# Mutations in a nanobody designed against a bacterial superfamily II helicase

Target, a bacterial superfamily II DNA or RNA helicase, possibly a single domain of it: MPNDKAFGNVIYSYSRAEAIADGVLVDVTEQAKATGFKLPTVVTDNLYHHYIEPPAGLAGEGQSVTGRLHDLLTLALFAAKRAVNSDRVYFKVAFLMTPGHTETVEVIAHIGPGDSAEPVLTIMLPEDD

Starting nanobody (VHH): QVQLVESGGSLVQPGGSLRLSCAASGRTTNVKIMGWFRQAPGKEREFVAAINLVRGTTNYADSAKGRFTLSRDNTKNTVYLQMNSLKPDDTAVYYCAAERMSLANVNEGGKSYWGQGTQVTVSS

Here is the predicted structure of the unmutated complex.
Amino acid sequence: MPNDKAFGNVIYSYSRAEAIADGVLVDVTEQAKATGFKLPTVVTDNLYHHYIEPPAGLAGEGQSVTGRLHDLLTLALFAAKRAVNSDRVYFKVAFLMTPGHTETVEVIAHIGPGDSAEPVLTIMLPEDD
Amino acid sequence: QVQLVESGGSLVQPGGSLRLSCAASGRTTNVKIMGWFRQAPGKEREFVAAINLVRGTTNYADSAKGRFTLSRDNTKNTVYLQMNSLKPDDTAVYYCAAERMSLANVNEGGKSYWGQGTQVTVSS
């Protein structure tokens, strides 16, 4: 049987706190509170840097990290309210990527245990899961 | 799916050197650890070395310390094991392993992937 954790018994330990410190996960808990989430909340580095940070060339299009993050978190909240018996919900977000051009992206919101077994929220791209 | 392909295994004399390579392909975005294990005939697979691809830190088994060096290329898709001062006891099939993590569950580790192995034989 394959071992699902080849390196875990050697000396490797990786925590959610370490992932945040390394920039693998971006802590957006304060922004999530403003949208209605009550859980510690992160966005993965791929989702954050590719879609939440506005791409170059969008100056003058009204795009900001704050606005794009709020849109993401709002849609995640609506998707989570529809979830039944699942720790994962899938939803789509449209992001302006160049003037006049949007990209519709599938996103996952996952609720699971943090470093102290507390419920935490991770918002990520399918390739991050 | 992550695919790992090892290369560089060969026959060498005691005291010699050899460099193993492992190239990862497929869903490599969230491969956060790569490293090497080995298995001699009739023995259990044992850890040799690992690198944390996020932090760049390396960890070595006691049998490898001071003789083996694990490194990576700039793309982080290929790791190398430089093996110096080789001894007959180093004879084994060397396996590359990688751990790909769901970023939802980083604190629980991830799924492991294994290469097919490359034979290293140290003999006079």
């Amino acid at each position: 049987m394959p071992n699902d954790k080849a390196f875990g018994n050697v000396i490797y330990s990786y925590s959610r706190a370490e992932a945040i410190a390394d920039g693998v996960l971006v802590d957006v808990t304060e922004q999530a509170k403003a949208t209605g989430f009550k859980l510690p909340t992160v966005v993965t580095d791929n989702l954050y840097h590719h879609y939440i940070e506005p791409p170059a060339g969008l100056a003058g299009e009204g795009q900001s990290v704050t606005g794009r993050l709020h849109d993401l978190l709002t849609l995640a909240l609506f998707a989570a309210k529809r979830a039944v018996n699942s720790d994962r919900v899938y939803f789509k977000v449209a992001f302006l990527m160049t003037p006049g051009h949007t990209e519709t992206v599938e996103v996952i919101a996952h609720i699971g245990p943090g470093d102290s077994a507390e419920p935490v929220l991770t918002i990520m791209l399918p390739e991050d899961d | 799916q992550v695919q790992l392909v090892e290369s560089g295994g060969s026959l060498v004399q005691p005291g010699g050197s050899l460099r193993l390579s492992c190239a990862a392909s497929g869903r490599t975005t969230n491969v956060k650890i790569m490293g090497w294990f080995r298995q001699a005939p009739g023995k259990e697979r044992e850890f040799v070395a690992a690198i944390n691809l996020v932090r760049g830190t390396t960890n070595y088994a006691d049998s490898a310390k001071g003789r083996f060096t694990l490194s990576r290329d700039n793309t982080k898709n290929t790791v190398y094991l430089q093996m110096n001062s080789l001894k007959p006891d180093d004879t084994a099939v060397y396996y590359c392993a990688a751990e790909r993590m769901s970023l939802a569950n980083v604190n629980e580790g991830g799924k492991s992937y294994w290469g097919q192995g490359t034979q290293v034989t140290v003999s006079s």

The site had two main parts. Near the target's N-terminus, A6, F7 and V10 met the nanobody's framework, with the CDRs also enclosing F7. At the C-terminus, the acidic target residues E127, D128 and D129 met CDR1 and CDR3. CDR3 also covered target V24, T44, H110 and M124, while CDR2 reached E18 and D22.

Residues are numbered sequentially along each chain, without an antibody numbering scheme. Each variant was compared with its parent, the best design up to that point. All structures and effects described here are model predictions, untested by experiment.

## I33->F/N107->Y

The mutations I33->F/N107->Y weakened the modelled interaction. In the parent, I33 of CDR1 lay against target F7 and Y12, and N107 of CDR3 hydrogen-bonded to the backbone of target P113 and G114. The variant had no reliable binding pose. Either aromatic ring may have been too bulky, but their effects could not be separated.

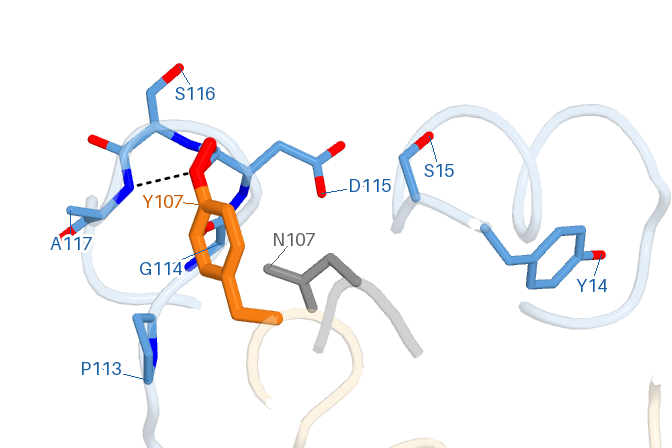
N107->Y near target S15, P113 and G114, with the old side chain in gray, the new one in orange and target residues in blue. Dashes in these pictures mark polar contacts in a single prediction; the text follows the consensus of the predictions, so the two can differ.

## A104->S

With A104->S, predicted affinity increased, and this variant became the parent. The CDR3 serine kept alanine's packing against target H110 and M124 and added a hydrogen bond to target D129. A hydroxyl probably suited this position because it offered a polar partner with little extra bulk.

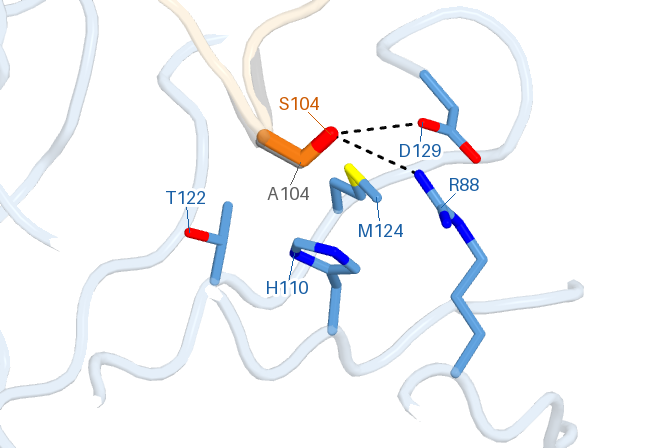
A104->S among target R88, H110, M124 and D129.

## I33->M/N59->E

The modelled interface improved with I33->M/N59->E, and both mutations were carried forward. Isoleucine had contacted only target F7 in this parent, whereas the longer, more flexible methionine also reached I11. Position 59 in CDR2 only grazed the target with either side chain. The contacts therefore pointed to methionine, although this variant alone could not assign the credit.

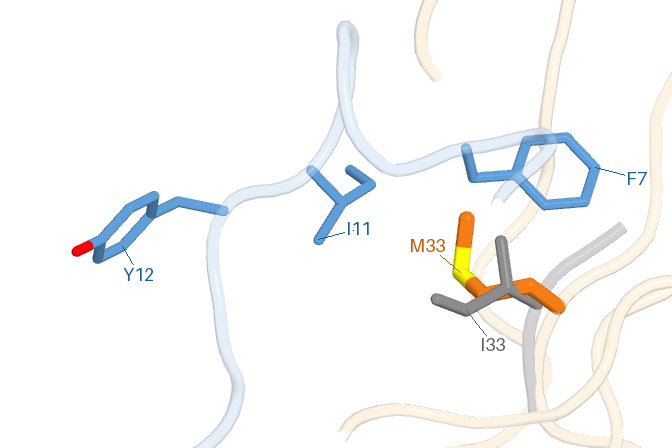
I33->M beside target F7, I11 and Y12.

## G109->V

Predicted affinity decreased with G109->V in CDR3. Valine packed against target K5, which glycine had only brushed, but binder T29 lost contact with target E127, and binder V106 with target R16. A branched residue may have restricted a loop that relied on glycine's flexibility.

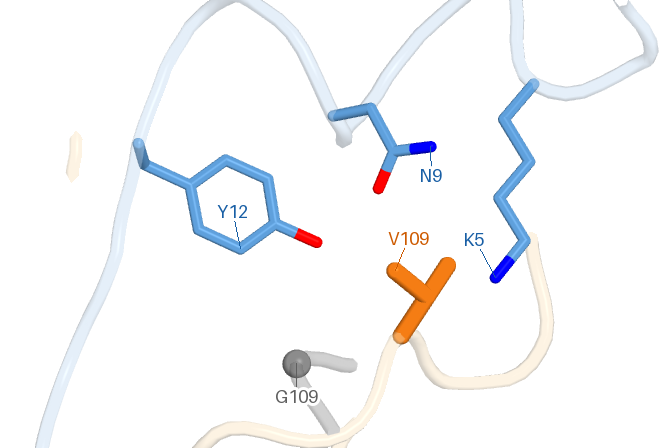
G109->V near target K5, N9 and Y12.

## R55->E/V106->L

Combining R55->E/V106->L made the modelled interaction much weaker and left no dependable pose. R55 in CDR2 had formed a salt bridge with target D22, and V106 in CDR3 had rested against target R16 and A19. Placing a negative charge beside D22 was a plausible cause, though crowding by leucine could not be excluded.

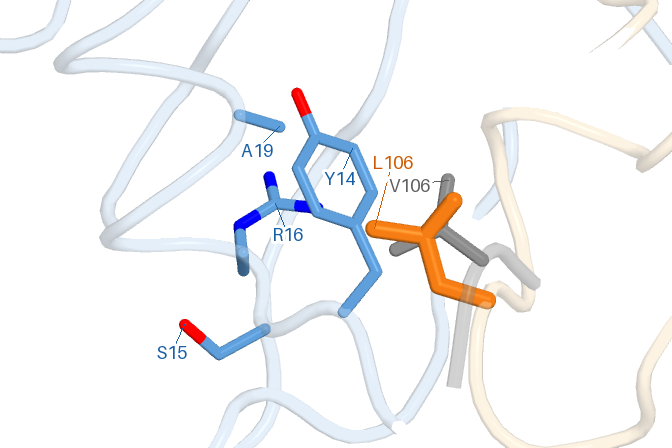
V106->L near target Y14, R16 and A19.

## S102->D

The single mutation S102->D sharply decreased predicted affinity. The CDR3 serine had made only marginal contact with target D128 and D129, yet the variant could not be placed on the target with confidence. Repulsion from these carboxylates was the likely reason, suggesting that charge mattered even where packing was minimal.

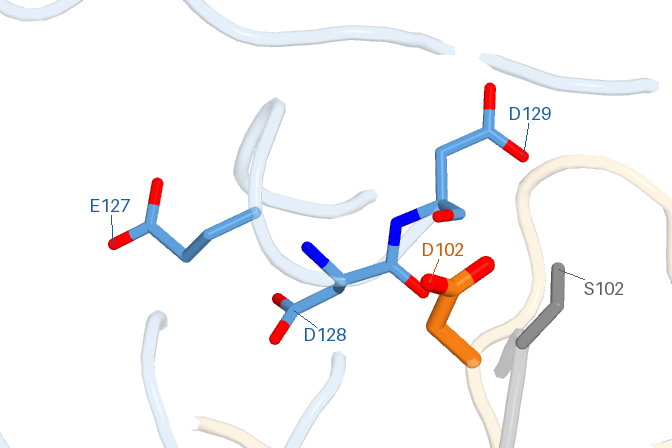
S102->D, laid onto the parent's pose, beside target E127, D128 and D129.

## E99->D/L103->S

The modelled interface deteriorated greatly with E99->D/L103->S, both in CDR3. Aspartate retained contact with target F7 and gained hydrogen bonds to the backbone of A6 and F7. Serine kept leucine's backbone hydrogen bond with target D128 but no longer reached V24 or T44. The new polar contacts may have been poor compensation for lost hydrophobic packing, although neither mutation was examined alone.

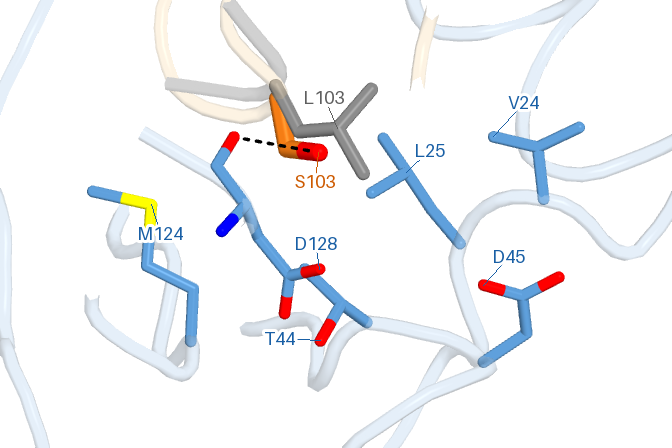
L103->S among target V24, T44 and D128.

## L103->F

Introducing L103->F lowered predicted affinity. Phenylalanine preserved the packing on target V24, T44 and D128 and extended it to L25. However, the backbone hydrogen bond with D128 disappeared, and neighbouring binder S104 lost contact with target M124. The larger ring apparently fitted only by displacing the loop.

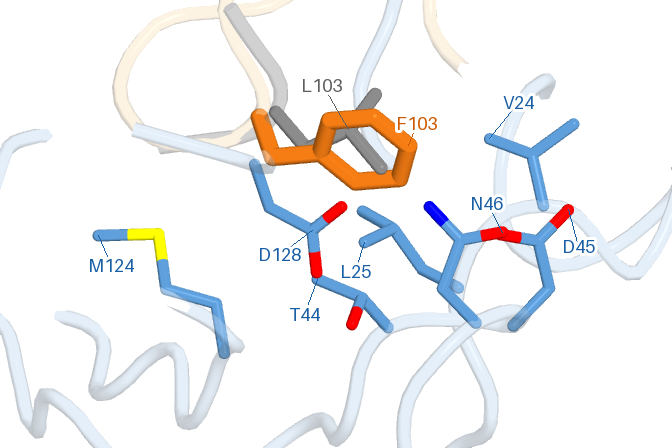
L103->F among target V24, L25, T44 and D128.

## L103->I/G109->T

For L103->I/G109->T, the modelled interaction became far weaker. No credible pose remained to preserve leucine's contacts with target V24, T44 and D128, or glycine's place near K5. Both new side chains branch next to the backbone, so either could have distorted CDR3.

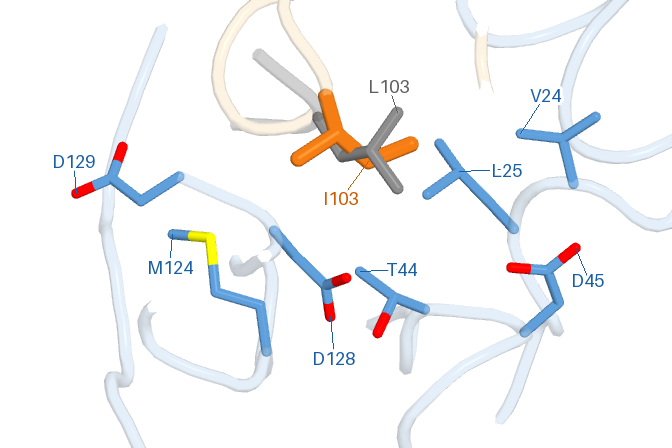
L103->I near target V24, T44 and D128.

## S104->A/N107->G

The pair S104->A/N107->G worsened the modelled interface. Alanine still lay against target H110 and M124, but lacked the hydrogen bonds that serine made to R88 and D129 in this parent. Glycine exchanged asparagine's hydrogen bond to target D115 for a backbone bond with Y14. The result agreed with the earlier benefit of serine, though glycine may also have contributed.

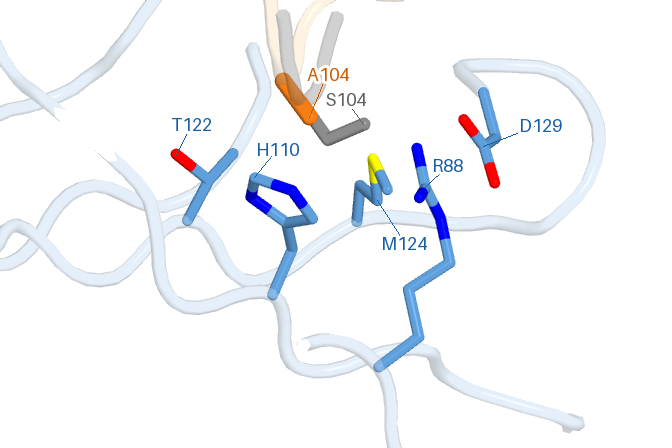
S104->A among target R88, H110, M124 and D129.

## T29->Q

In CDR1, T29->Q decreased predicted affinity. Threonine had contacted target E127, whereas glutamine packed against target N46 and hydrogen-bonded to it. The longer side chain seemed to gain less there than it gave up at the acidic tail.

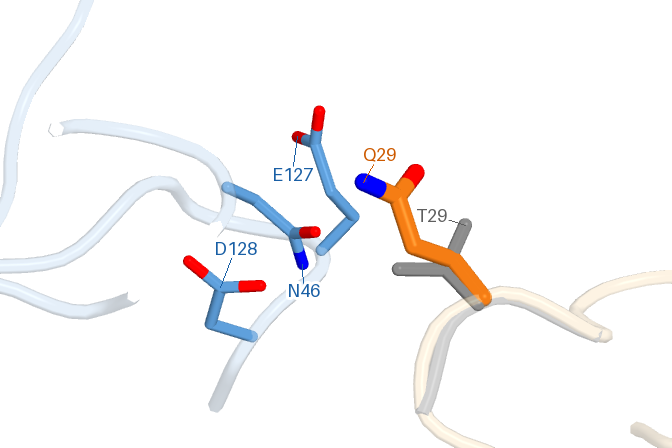
T29->Q near target N46, E127 and D128.

## M101->L

Predicted affinity was essentially unchanged by M101->L, and the parent was retained. Both residues lay against target Y14, suggesting that this CDR3 position accepted either medium-sized hydrophobic side chain.

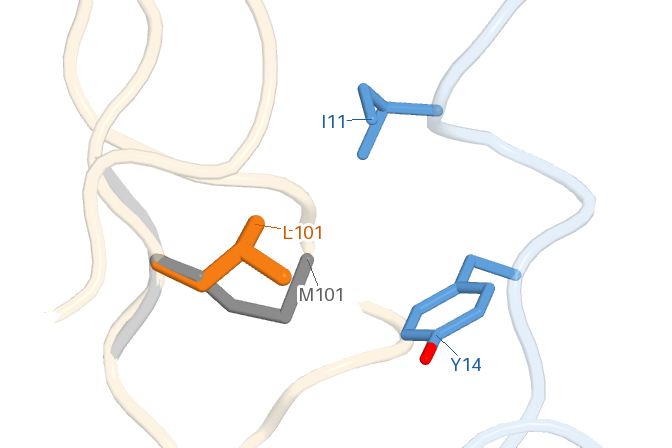
M101->L near target I11 and Y14.

## N52->F

The modelled interaction grew stronger with N52->F, which gave the new parent. The CDR2 asparagine had no consistent target contact, while phenylalanine packed against target Y14, presumably burying aromatic surface that had been underused. Elsewhere, binder S104 gained contact with target T122, and binder N107 lost its hydrogen bond to target D115.

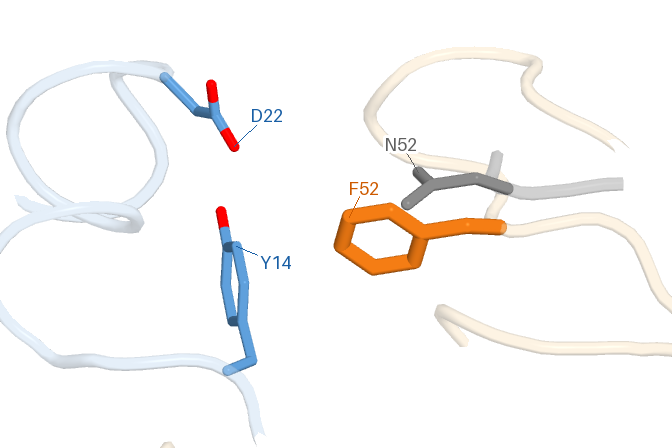
N52->F near target Y14 and D22.

## G35->R

With G35->R, the modelled interface deteriorated severely. Glycine, at the end of CDR1, had just skirted target F7. Arginine hydrogen-bonded to the backbone of target F7, N9 and V10, but the pose shifted, and binder M33, F37 and F47 lost contact with target I11, A6 and V10, respectively. The long side chain probably occupied space that the target's N-terminal segment needed.

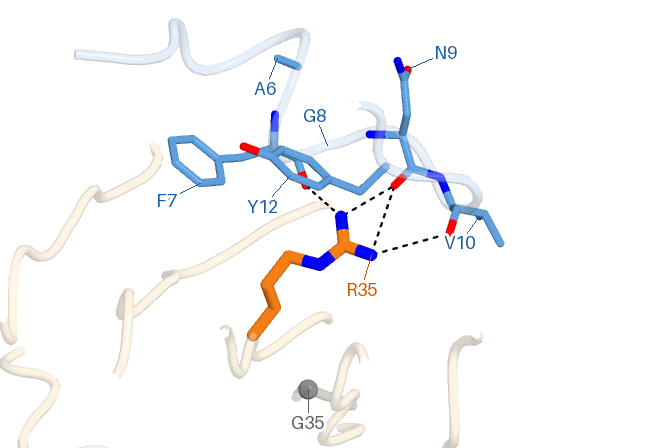
G35->R beside target F7, N9 and V10.

## M33->I

The reversion M33->I weakened the modelled interaction. Isoleucine kept the contact with target F7 but did not reach I11. This isolated a benefit of methionine in this parent, most plausibly its ability to span both hydrophobic residues.

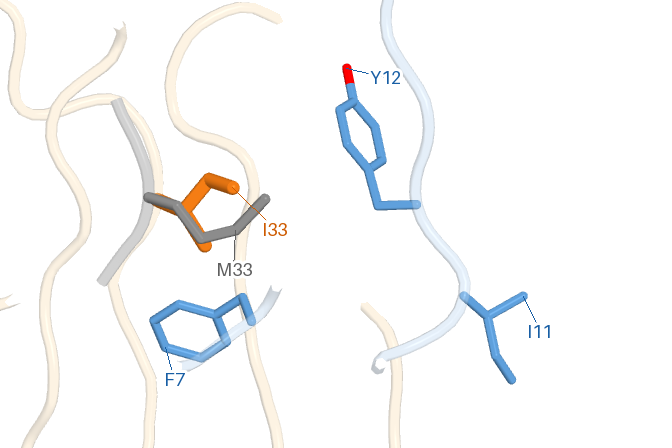
M33->I beside target F7, I11 and Y12.

## G109->Q

Predicted affinity fell with G109->Q. Unlike glycine, glutamine packed against target K5 and hydrogen-bonded to it through its backbone. Binder E108 lost its own bond to K5, however, and binder M33 and V54 lost contact with target I11 and V24. As with valine, a side chain here appeared to disturb more than it added.

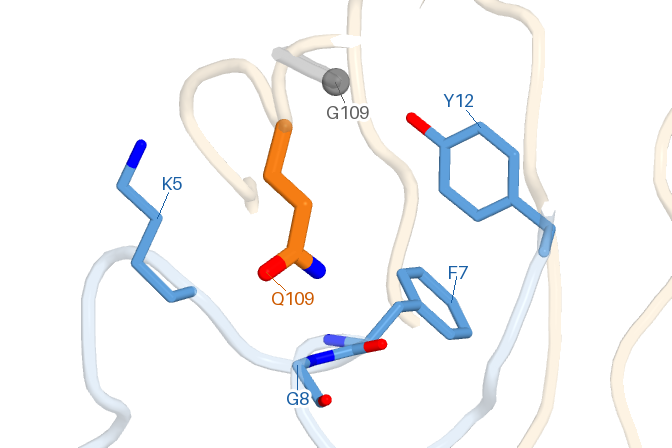
G109->Q near target K5, F7 and Y12.

## T29->I/M33->I

Together, T29->I/M33->I made the modelled interaction much weaker. Position 33 again lost target I11. I29 packed against target N46, where threonine had only lightly touched N46, E127 and D128, and binder R100 lost its hydrogen bond to the backbone of target D129. The decline exceeded that of M33->I alone, implying an additional cost from isoleucine at position 29.

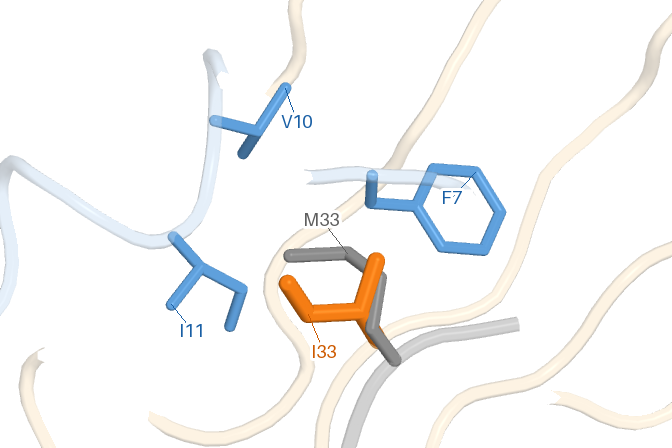
M33->I beside target F7, V10 and I11.

## The final design

The best design carried I33->M/N52->F/N59->E/A104->S. Its predicted affinity was far higher than that of the starting nanobody, and its interface was modelled with confidence.

Final nanobody: QVQLVESGGSLVQPGGSLRLSCAASGRTTNVKMMGWFRQAPGKEREFVAAIFLVRGTTEYADSAKGRFTLSRDNTKNTVYLQMNSLKPDDTAVYYCAAERMSLSNVNEGGKSYWGQGTQVTVSS

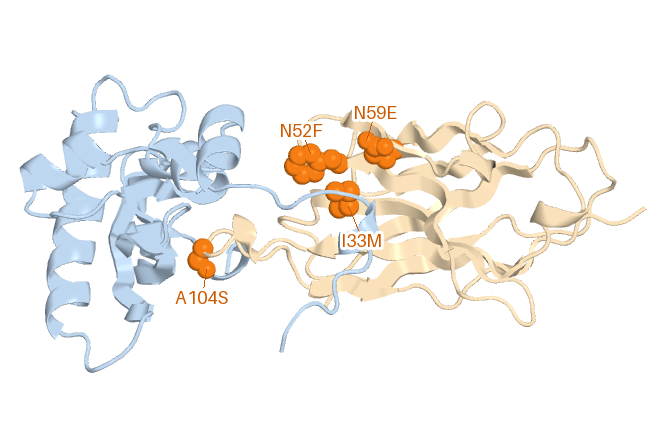
The final complex, with the target in pale blue, the nanobody in pale orange and side chains that differ from the start as orange spheres.

## What the predictions favored

The predictions favored a largely hydrophobic cradle for the target's N-terminal segment. Binder M33, F37, A50, A97 and E99 surrounded F7, with F47 on V10 and W114 on A6. Methionine was preferred to isoleucine at binder position 33, and glycine left room at 35. Target Y14 was well served by an aromatic residue at binder position 52 and by methionine or leucine at 101.

At the target's acidic end, the models favored leucine at binder position 103, which combined packing on V24 and T44 with a backbone bond to D128. They also favored serine at 104, although its hydrogen bonds were not seen in every model, including the final one. Binder R27, N30 and R100 hydrogen-bonded to the target's C-terminal backbone, while R55 paired with target E18 and D22.

The predictions argued against negative charge facing the target's carboxylates, most clearly at binder position 102, and against replacing G35, G109 or T29 with the larger residues tried. New contacts were generally favorable only when the surrounding packing and backbone hydrogen bonds were largely preserved.